Reading an antibody interface with a bacterial ABM domain protein

The starting design is an antibody Fv that lies across helices and strands of its target, a bacterial ABM domain-containing protein.

Target sequence: MSNPLNEVAYCVEYFYAKPGFRDQLVQSLLKLVEPTRAEPGCLQYDLLQDQKDENLIILLVKFKNIELMNKHEHQAFVKAFAENEMKKYCEKLIWNDALGISK

Starting design: VH: EVKLVESGGGLVKPGGSLKLSCAASGFNLEYFYISWVRQTADKRLEWVASIWGDGDPLYSGSVKGRFTISRDIARNILYLQMSSLRSEDTAMYYCARKENKFSGLEHWGQGTLVTVSS VL: DVVVTQTPLSLPVSLGDQASISCRSSEVDPFLEDNKAIEWYLQKPGQSPKLLIYKMYKRNPGVPDRFSGSGSGTDFTLKISRVEAEDLGVYYCFDSSHDPPKFGGGTKLEIK

The predicted pose of the binder on its target:
């Protein structure tokens, strides 16, 4: 079994906006993008919208390893979003942590 | 390679104090969710306290105000300072680590026994 | 605070039986439904608890596929399709999706 600290860590997050709060959710999530991309461990941090459901916002996350992804999760700006904005604008969150299979 | 070793348990009288340690190796304590979980003689498990990231601790209602969770990041040690101990605090105390915030507690130490008795 | 109720308290079985353990968590959070942090642990005599299932249905690495978790709303179930001797011990469910997180009271899986 591979050591997780030597493997790229992925997460795919699905944010379902509350009716009427799609724009606020997007603005809140956009605030995370540049600070996250500036983190030394961040390899990818892309905010996307589902092609059919404008209220479904998707976040593609890739970090050098799980330790650096966990460090990101405890940053003050991430906690501020999670504590103060996420449930205000988002009715449901689905996420999957993943490891890469392809090279 | 992840290893957690608890120590500092013992016999203490009601109202007394005790400081537990959990020595961590194979990972950086700062970047993982770490909890104290205790098991009483009737085999019940109780979550006691947790610490994450920048050091925001959480406590169960049964220990809040009496117990303090803390870390020495440089030495990679988690602590539980217990005070105003009661007979109800008698338990095997484990430290346990999650891989991430919403994973399970994948790694547990062997536990350290705390007995609070007259 | 969430209340986590586990049934039965004792589950006598013969080897090879199917076993089913129930866990009820008193709070529903639709926000976390598909990521409900319901976990199952097995503690064998003289050992620390070991994680079997996390996020309600995901097996921890190394856990045999005879273990499965399921549930919805407030009701969650751990099933063992064919009980083996190594499966005997005390099973705990744990709801870590709420503050504070709570363990169930435990279910002892033992031979008839």
């Amino acid at each position: 079994m591979s050591n997780p600290l030597n493997e790229v860590a992925y997460c795919v997050e699905y944010f379902y906006a509350k009716p009427g709060f799609r724009d606020q959710l997007v603005q809140s999530l956009l605030k995370l993008v540049e600070p996250t991309r500036a983190e030394p461990g961040c390899l990818q941090y892309d905010l996307l919208q589902d092609q059919k459901d404008e209220n479904l916002i998707i976040l593609l996350v890739k970090f050098k390893n799980i330790e650096l992804m966990n460090k990101h999760e405890h940053q003050a700006f991430v906690k501020a979003f999670a504590e103060n904005e996420m449930k205000k604008y988002c009715e449901k969150l689905i996420w999957n942590d993943a490891l890469g299979i392809s090279k | 390679e992840v290893k957690l070793v608890e120590s500092g348990g013992g016999l203490v009288k009601p109202g007394g104090s005790l400081k537990l340690s959990c020595a961590a190796s194979g990972f950086n304590l700062e970047y993982f969710y770490i909890s104290w979980v205790r098991q009483t003689a009737d085999k019940r498990l109780e979550w006691v306290a947790s610490i994450w990231g920048d050091g925001d601790p959480l406590y169960s209602g049964s220990v809040k105000g009496r117990f303090t969770i803390s870390r020495d990041i440089a030495r990679n040690i988690l602590y539980l300072q217990m005070s105003s101990l009661r007979s109800e605090d008698t338990a095997m105390y484990y430290c346990a680590r999650k891989e991430n915030k919403f994973s399970g507690l994948e790694h547990w130490g062997q536990g350290t026994l705390v007995t609070v008795s007259s | 605070d969430v209340v986590v109720t586990q049934t039965p308290l004792s589950l006598p079985v013969s080897l090879g039986d199917q076993a089913s353990i129930s866990c009820r968590s008193s709070e529903v959070d639709p926000f976390l439904e598909d990521n409900k942090a319901i976990e199952w642990y097995l503690q064998k005599p003289g050992q620390s608890p070991k994680l079997l299932i996390y996020k309600m249905y995901k097996r921890n690495p190394g856990v045999p596929d005879r273990f499965s978790g399921s549930g919805s709303g407030t009701d969650f179930t751990l099933k063992i399709s064919r009980v083996e001797a190594e499966d005997l011990g005390v099973y705990y469910c744990f709801d870590s999706s709420h503050d504070p997180p709570k363990f169930g009271g435990g279910t002892k899986l033992e031979i008839k």

Every structure and outcome here is computed, and none is measured. Numbering runs sequentially along each chain; antibody residues are marked heavy or light, and all others belong to the target.

On the helical side, heavy Tyr31 and Phe32 rest against Glu67, heavy Trp52 meets His74, and heavy Asp54 and Asp56 pair with Lys79. On the strand side, heavy Phe102 leans on Trp95, while light Phe31 nestles among Met86, Lys87 and the stretch from Cys90 to Leu93. Each step is made from and compared with the reference, the best design so far.

1. Would one expect heavy p.Glu99Leu + light p.Asn35Gln to bind less well than the starting design? No; better binding is expected. In CDR-H3, heavy Leu99 keeps the contact with Ile66 and the backbone hydrogen bond to Asn70, and adds Pro4, while heavy Phe32 gains Leu5. Light Gln35 preserves the asparagine's contacts with Ile94 and Trp95. Leucine plausibly suits its nonpolar neighbours better than glutamate, though neither replacement is tested alone. The pair becomes the reference.

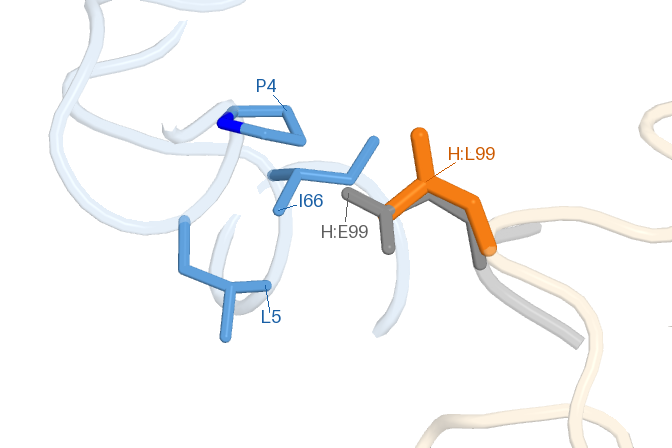
Heavy p.Glu99Leu near target Pro4, Leu5 and Ile66, with the old side chain gray, the new one orange and the target's residues blue. The close-ups each come from a single predicted structure, whose polar contacts are dashed; a bond that most other predictions lack is treated as absent in the text.

2. Is predicted binding diminished by light p.Phe31Glu? Yes, greatly. The phenylalanine in CDR-L1 lies against Met86, Leu93 and their neighbours, whereas the glutamate variant cannot be placed reliably. Despite the nearby lysines, this patch probably calls for a nonpolar side chain. The reference stands.

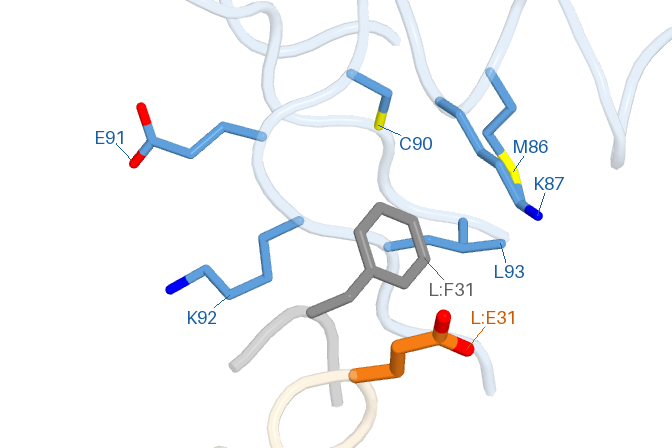
Light p.Phe31Glu with target Met86, Lys87 and Cys90 through Leu93.

3. Is there any predicted binding benefit from heavy p.Gly26Met? No benefit, no harm. Glycine only grazes Leu5, and methionine does no more, so this CDR-H1 position seems peripheral. Heavy Leu99 loses Pro4 at no evident cost, and the replacement is not kept.

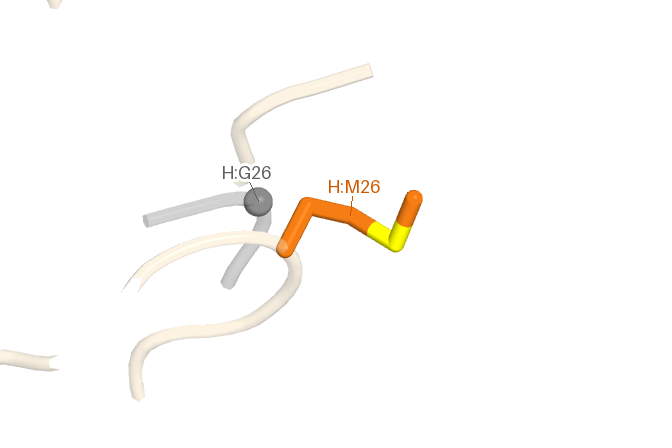
Heavy p.Gly26Met, with no target residue near enough to draw.

4. Would heavy p.Trp52Tyr be expected to bind less well than the reference? No, comparable binding is predicted. The tryptophan in CDR-H2 touches His74 and hydrogen-bonds to it. Tyrosine still touches His74, but also meets Asn70 and bonds to its backbone instead. Either polar aromatic appears to serve, and the reference retains tryptophan.

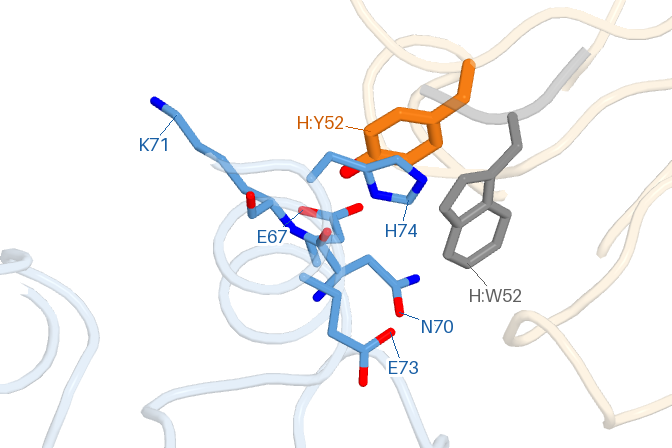
Heavy p.Trp52Tyr with target residues including Asn70 and His74.

5. Does light p.Asp34Arg diminish modelled binding? Yes, it does. In the reference, the aspartate forms a salt bridge with Lys92; with arginine, no dependable arrangement of the complex emerges. A positive charge facing that lysine is a likely cause, and aspartate stays.

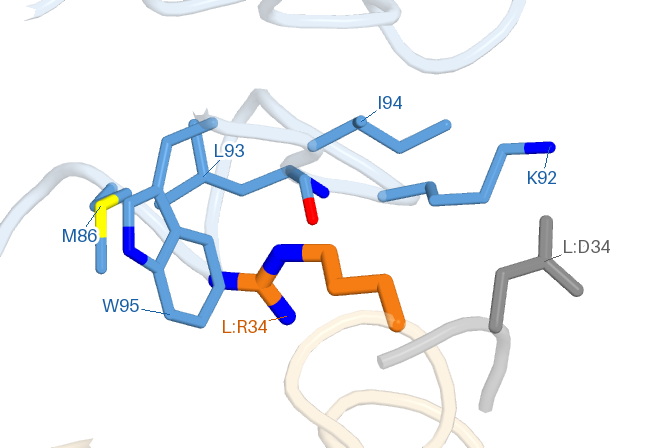
Light p.Asp34Arg, laid onto the earlier design's pose, with target Met86 and Lys92 through Trp95.

6. Any binding benefit from light p.Phe31Tyr + light p.Lys55Gly? None; the pair is a predicted liability. Light Phe31 occupies the Met86 patch and light Lys55 rests on Trp95, but the variant's placement is too uncertain to read. Burying a hydroxyl could be costly, as could removing the lysine side chain, and this step cannot separate them. Neither is kept.

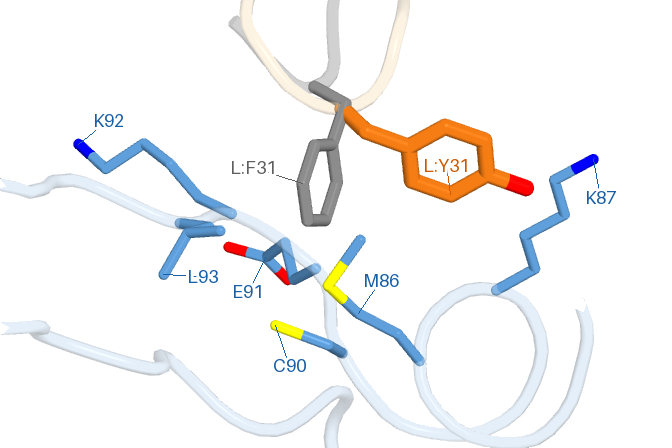
Light p.Phe31Tyr with target Met86, Lys87 and Cys90 through Leu93.

7. Should we expect light p.Ala37Pro to bind less well than the reference? No; we should expect better binding. Neither alanine nor proline holds a lasting contact with the target. Elsewhere, heavy Lys101 settles against Trp95 as light Leu32 and Lys55 leave it. Proline may restrain CDR-L1 in a useful shape, although the contacts offer no clear explanation. This variant becomes the reference.

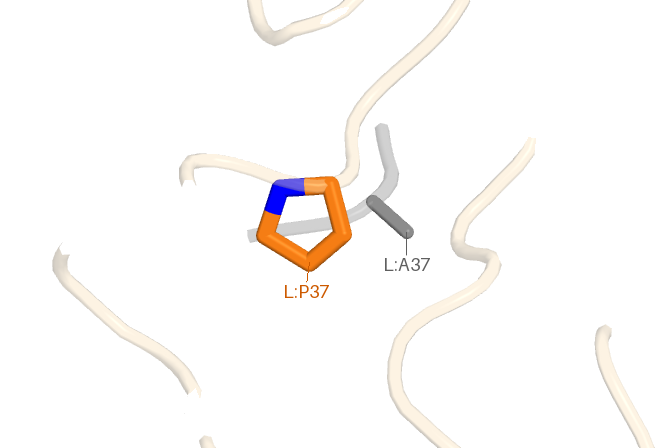
Light p.Ala37Pro, with no target residue near enough to draw.

8. Is computed binding diminished by light p.Phe31Leu? Yes, diminished. Leucine retains Met86, Cys90, Lys92 and Leu93, and its backbone hydrogen-bonds to that of Leu93, but it gives up Lys87 and Glu91. The bridge from heavy Asp54 to Lys79 also goes. The smaller side chain may cover the patch less fully in this setting, and the reference is unchanged.

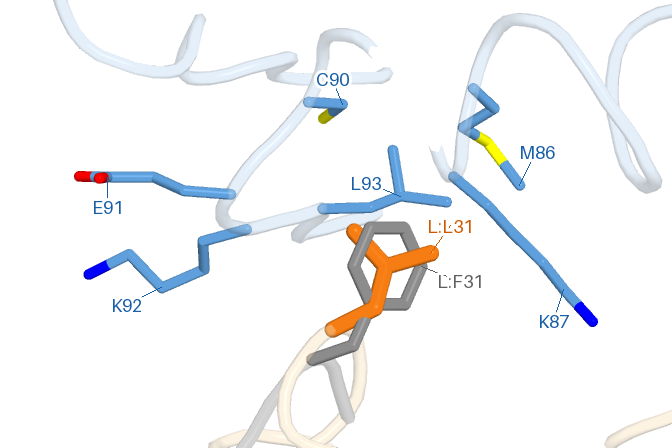
Light p.Phe31Leu with target Met86, Lys87 and Cys90 through Leu93.

9. Does binding benefit from heavy p.Tyr31Asn + light p.Asp34Tyr? No, it is predicted to suffer. Heavy Asn31 keeps the backbone bond to Asn70 but exchanges the ring's contacts with Lys71 and His74 for Glu67. Light Tyr34 still touches Lys92 and Ile94, without the salt bridge. That loss echoes step 5, yet either replacement could be responsible, and both are dropped.

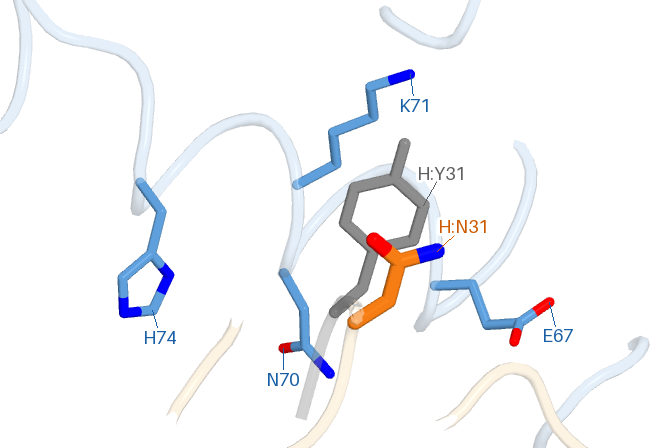
Heavy p.Tyr31Asn with target Glu67, Asn70, Lys71 and His74.

10. Would heavy p.Phe32Arg be expected to bind less well? Yes, it is predicted to bind much more weakly. Arginine makes a salt bridge with Glu67 but abandons the ring's packing against Leu5 and Glu67, and heavy Leu99 slips off Pro4. Complementary charge apparently cannot substitute for an aromatic face here. The reference stands.

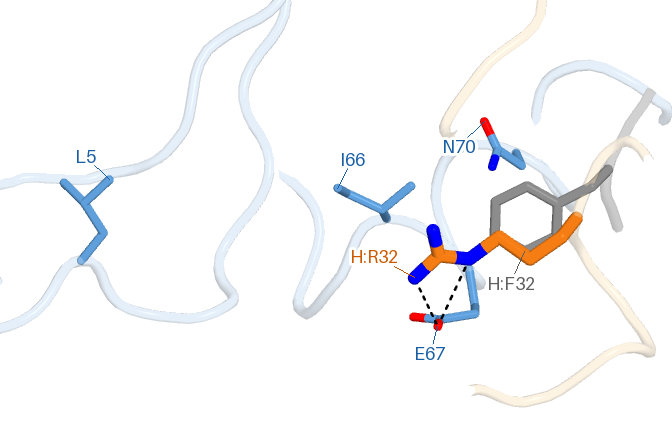
Heavy p.Phe32Arg with target Leu5, Ile66, Glu67 and Asn70.

11. Is predicted binding diminished by heavy p.Gly55Asn? No, it is about the same. Glycine just brushes Lys79, and asparagine finds no regular partner. Heavy Asp54 loses its bridge to Lys79, which suggests that this pairing contributes little. The replacement is not carried forward.

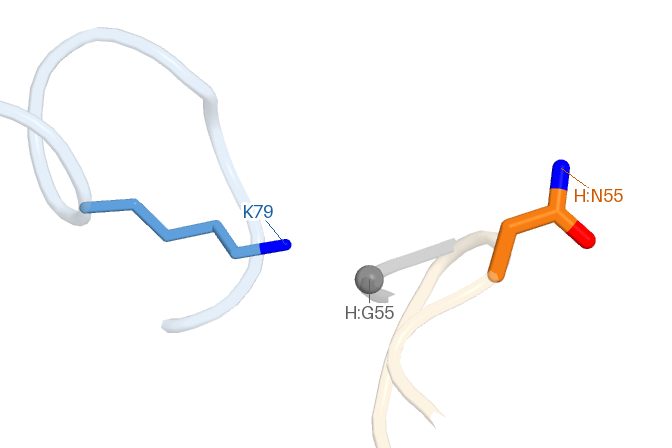
Heavy p.Gly55Asn with target Lys79.

12. Any binding benefit from heavy p.Phe32Pro? None; it is a modelled liability. Proline loses touch with Leu5 and Glu67, and heavy Tyr31 loses its backbone bond to Asn70. Heavy Tyr33 picks up Asn70, Glu73 and His74, but seemingly cannot make up for the missing ring and altered loop. The reference stays as it is.

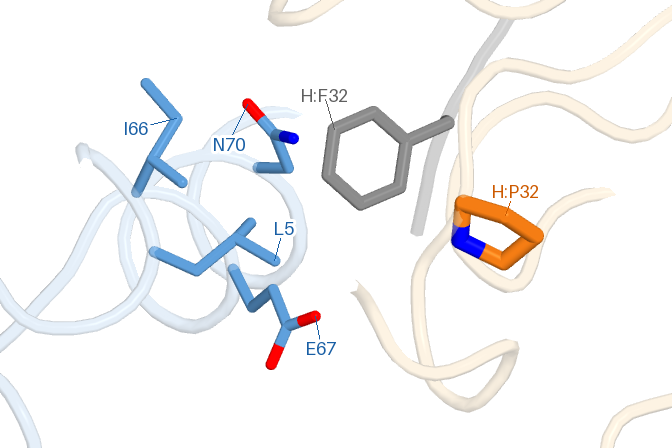
Heavy p.Phe32Pro with target Leu5, Ile66, Glu67 and Asn70.

13. Would one expect light p.Gln35Tyr to bind less well? Yes, its predicted binding is weaker. In the reference, glutamine hydrogen-bonds to the Leu93 backbone and lies along Ile94 and Trp95; tyrosine keeps only Ile94. A slender amide probably fits the strand's backbone better than a bulky ring, and glutamine remains.

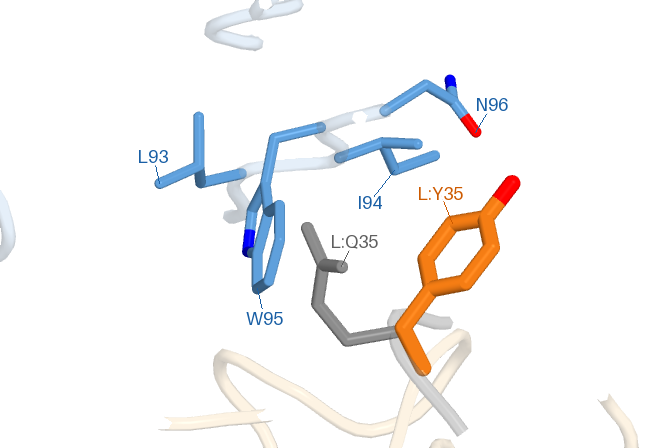
Light p.Gln35Tyr with target Leu93, Ile94, Trp95 and Asn96.

14. Is modelled binding diminished by heavy p.Asn100Arg? No; it is enhanced. Asparagine scarcely reaches Ile66 and Asp97. Arginine lies against Met69 and Asp97, hydrogen-bonds to Asn70, and forms salt bridges with Glu73 and Asp97. Its length and charge appear to suit an acidic site spanning helix and strand, and unlike step 10, no ring is sacrificed. This becomes the reference.

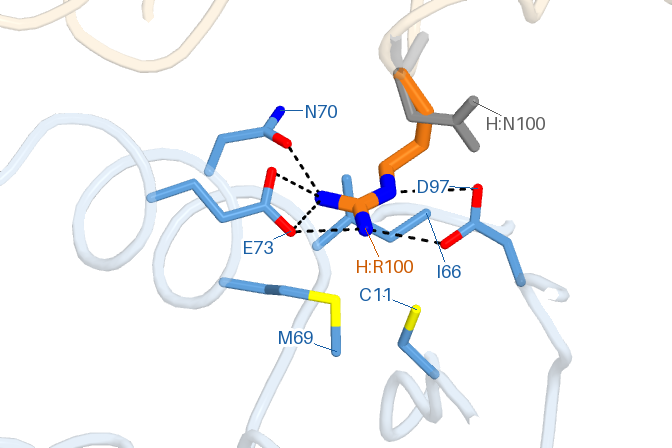
Heavy p.Asn100Arg with target residues including Met69, Asn70, Glu73 and Asp97.

15. Is any binding benefit predicted for heavy p.Asp56Met + heavy p.Lys101Met? Neither benefit nor harm. The aspartate's faint touch on Lys79 and the lysine's contact with Trp95 disappear, and neither methionine engages the target consistently. Light Gln35 gains a bond to Asn96. The lost contacts seem dispensable or compensated, and the pair is set aside.

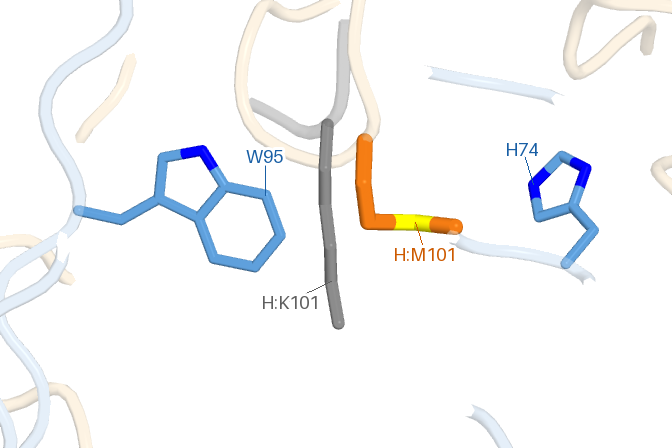
Heavy p.Lys101Met with target His74 and Trp95.

16. Would heavy p.Phe32Tyr + heavy p.Pro57Thr + light p.Phe31Leu + light p.Tyr57Ser be expected to bind less well than the reference? No; better binding is predicted. Heavy Tyr32 leaves Leu5 and Ile66 but stays against Glu67 and adds a hydrogen bond to it. Light Leu31 holds its patch except for Lys87 and bonds backbone to backbone with Leu93, which light Leu32 now touches. Heavy 57 and light 57 have no persistent target contact before or after. Light p.Phe31Leu is unfavorable alone in step 8, so its effect may depend on context or be outweighed here. No single replacement can claim the gain, and all four enter the reference.

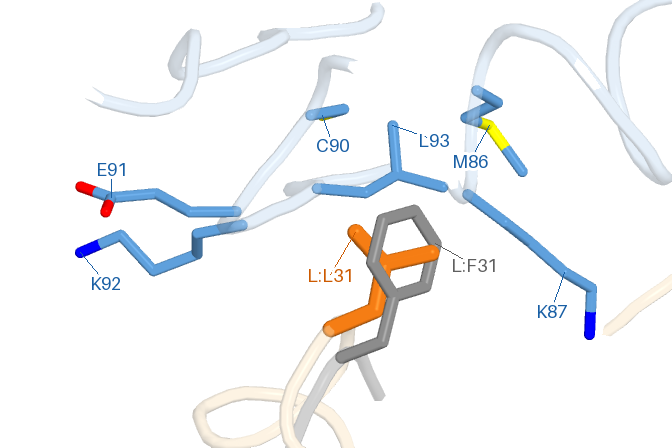
Light p.Phe31Leu with target Met86, Lys87 and Cys90 through Leu93.

17. Is predicted binding diminished by light p.Leu32Gly? Yes, sharply. Leucine rests on Leu93, whereas glycine merely skims Lys92, and neighbouring light Leu31 loses Cys90, Glu91 and Lys92. New heavy-chain contacts with His74 do not offset this. Leucine probably braces the loop, which flexible glycine cannot do, and it is retained.

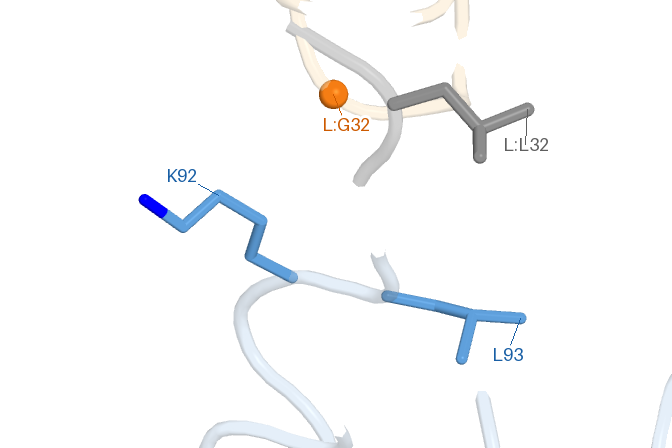
Light p.Leu32Gly with target Lys92 and Leu93.

The best design overall comes from step 16, with a confidently modelled interface and far better predicted binding than the start. It carries heavy p.Phe32Tyr + p.Pro57Thr + p.Glu99Leu + p.Asn100Arg and light p.Phe31Leu + p.Asn35Gln + p.Ala37Pro + p.Tyr57Ser.

Final design: VH: EVKLVESGGGLVKPGGSLKLSCAASGFNLEYYYISWVRQTADKRLEWVASIWGDGDTLYSGSVKGRFTISRDIARNILYLQMSSLRSEDTAMYYCARKLRKFSGLEHWGQGTLVTVSS VL: DVVVTQTPLSLPVSLGDQASISCRSSEVDPLLEDQKPIEWYLQKPGQSPKLLIYKMSKRNPGVPDRFSGSGSGTDFTLKISRVEAEDLGVYYCFDSSHDPPKFGGGTKLEIK

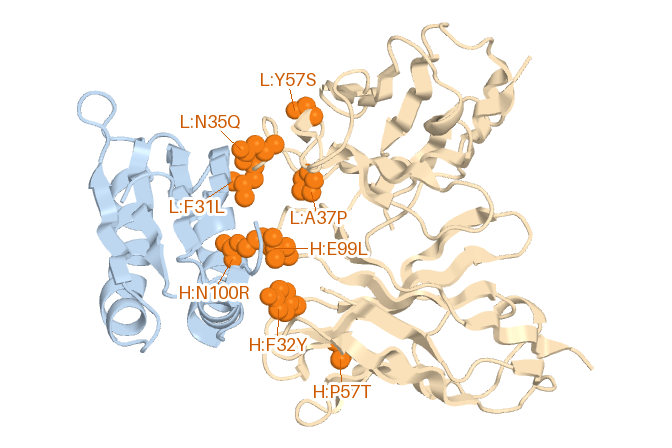
The final complex, with the target pale blue, the binder pale orange and side chains that differ from the start as orange spheres.

What, then, does this target want? Around its helices, the predictions favor an aromatic ring at heavy 32 against Glu67 and arginine at heavy 100 between Glu73 and Asp97. Tryptophan or tyrosine serves at heavy 52, while heavy Tyr31 and Leu99 are supported only by combined replacements. Along the strand, the predictions favor nonpolar side chains at light 31 and 32, an acid at light 34 facing Lys92, an amide at light 35 to meet the target's backbone, and proline at light 37. They disfavor losing the ring at heavy 32, even for a salt bridge, as well as an acid at light 31, glycine at light 32, a positive charge at light 34 and a bulky ring at light 35.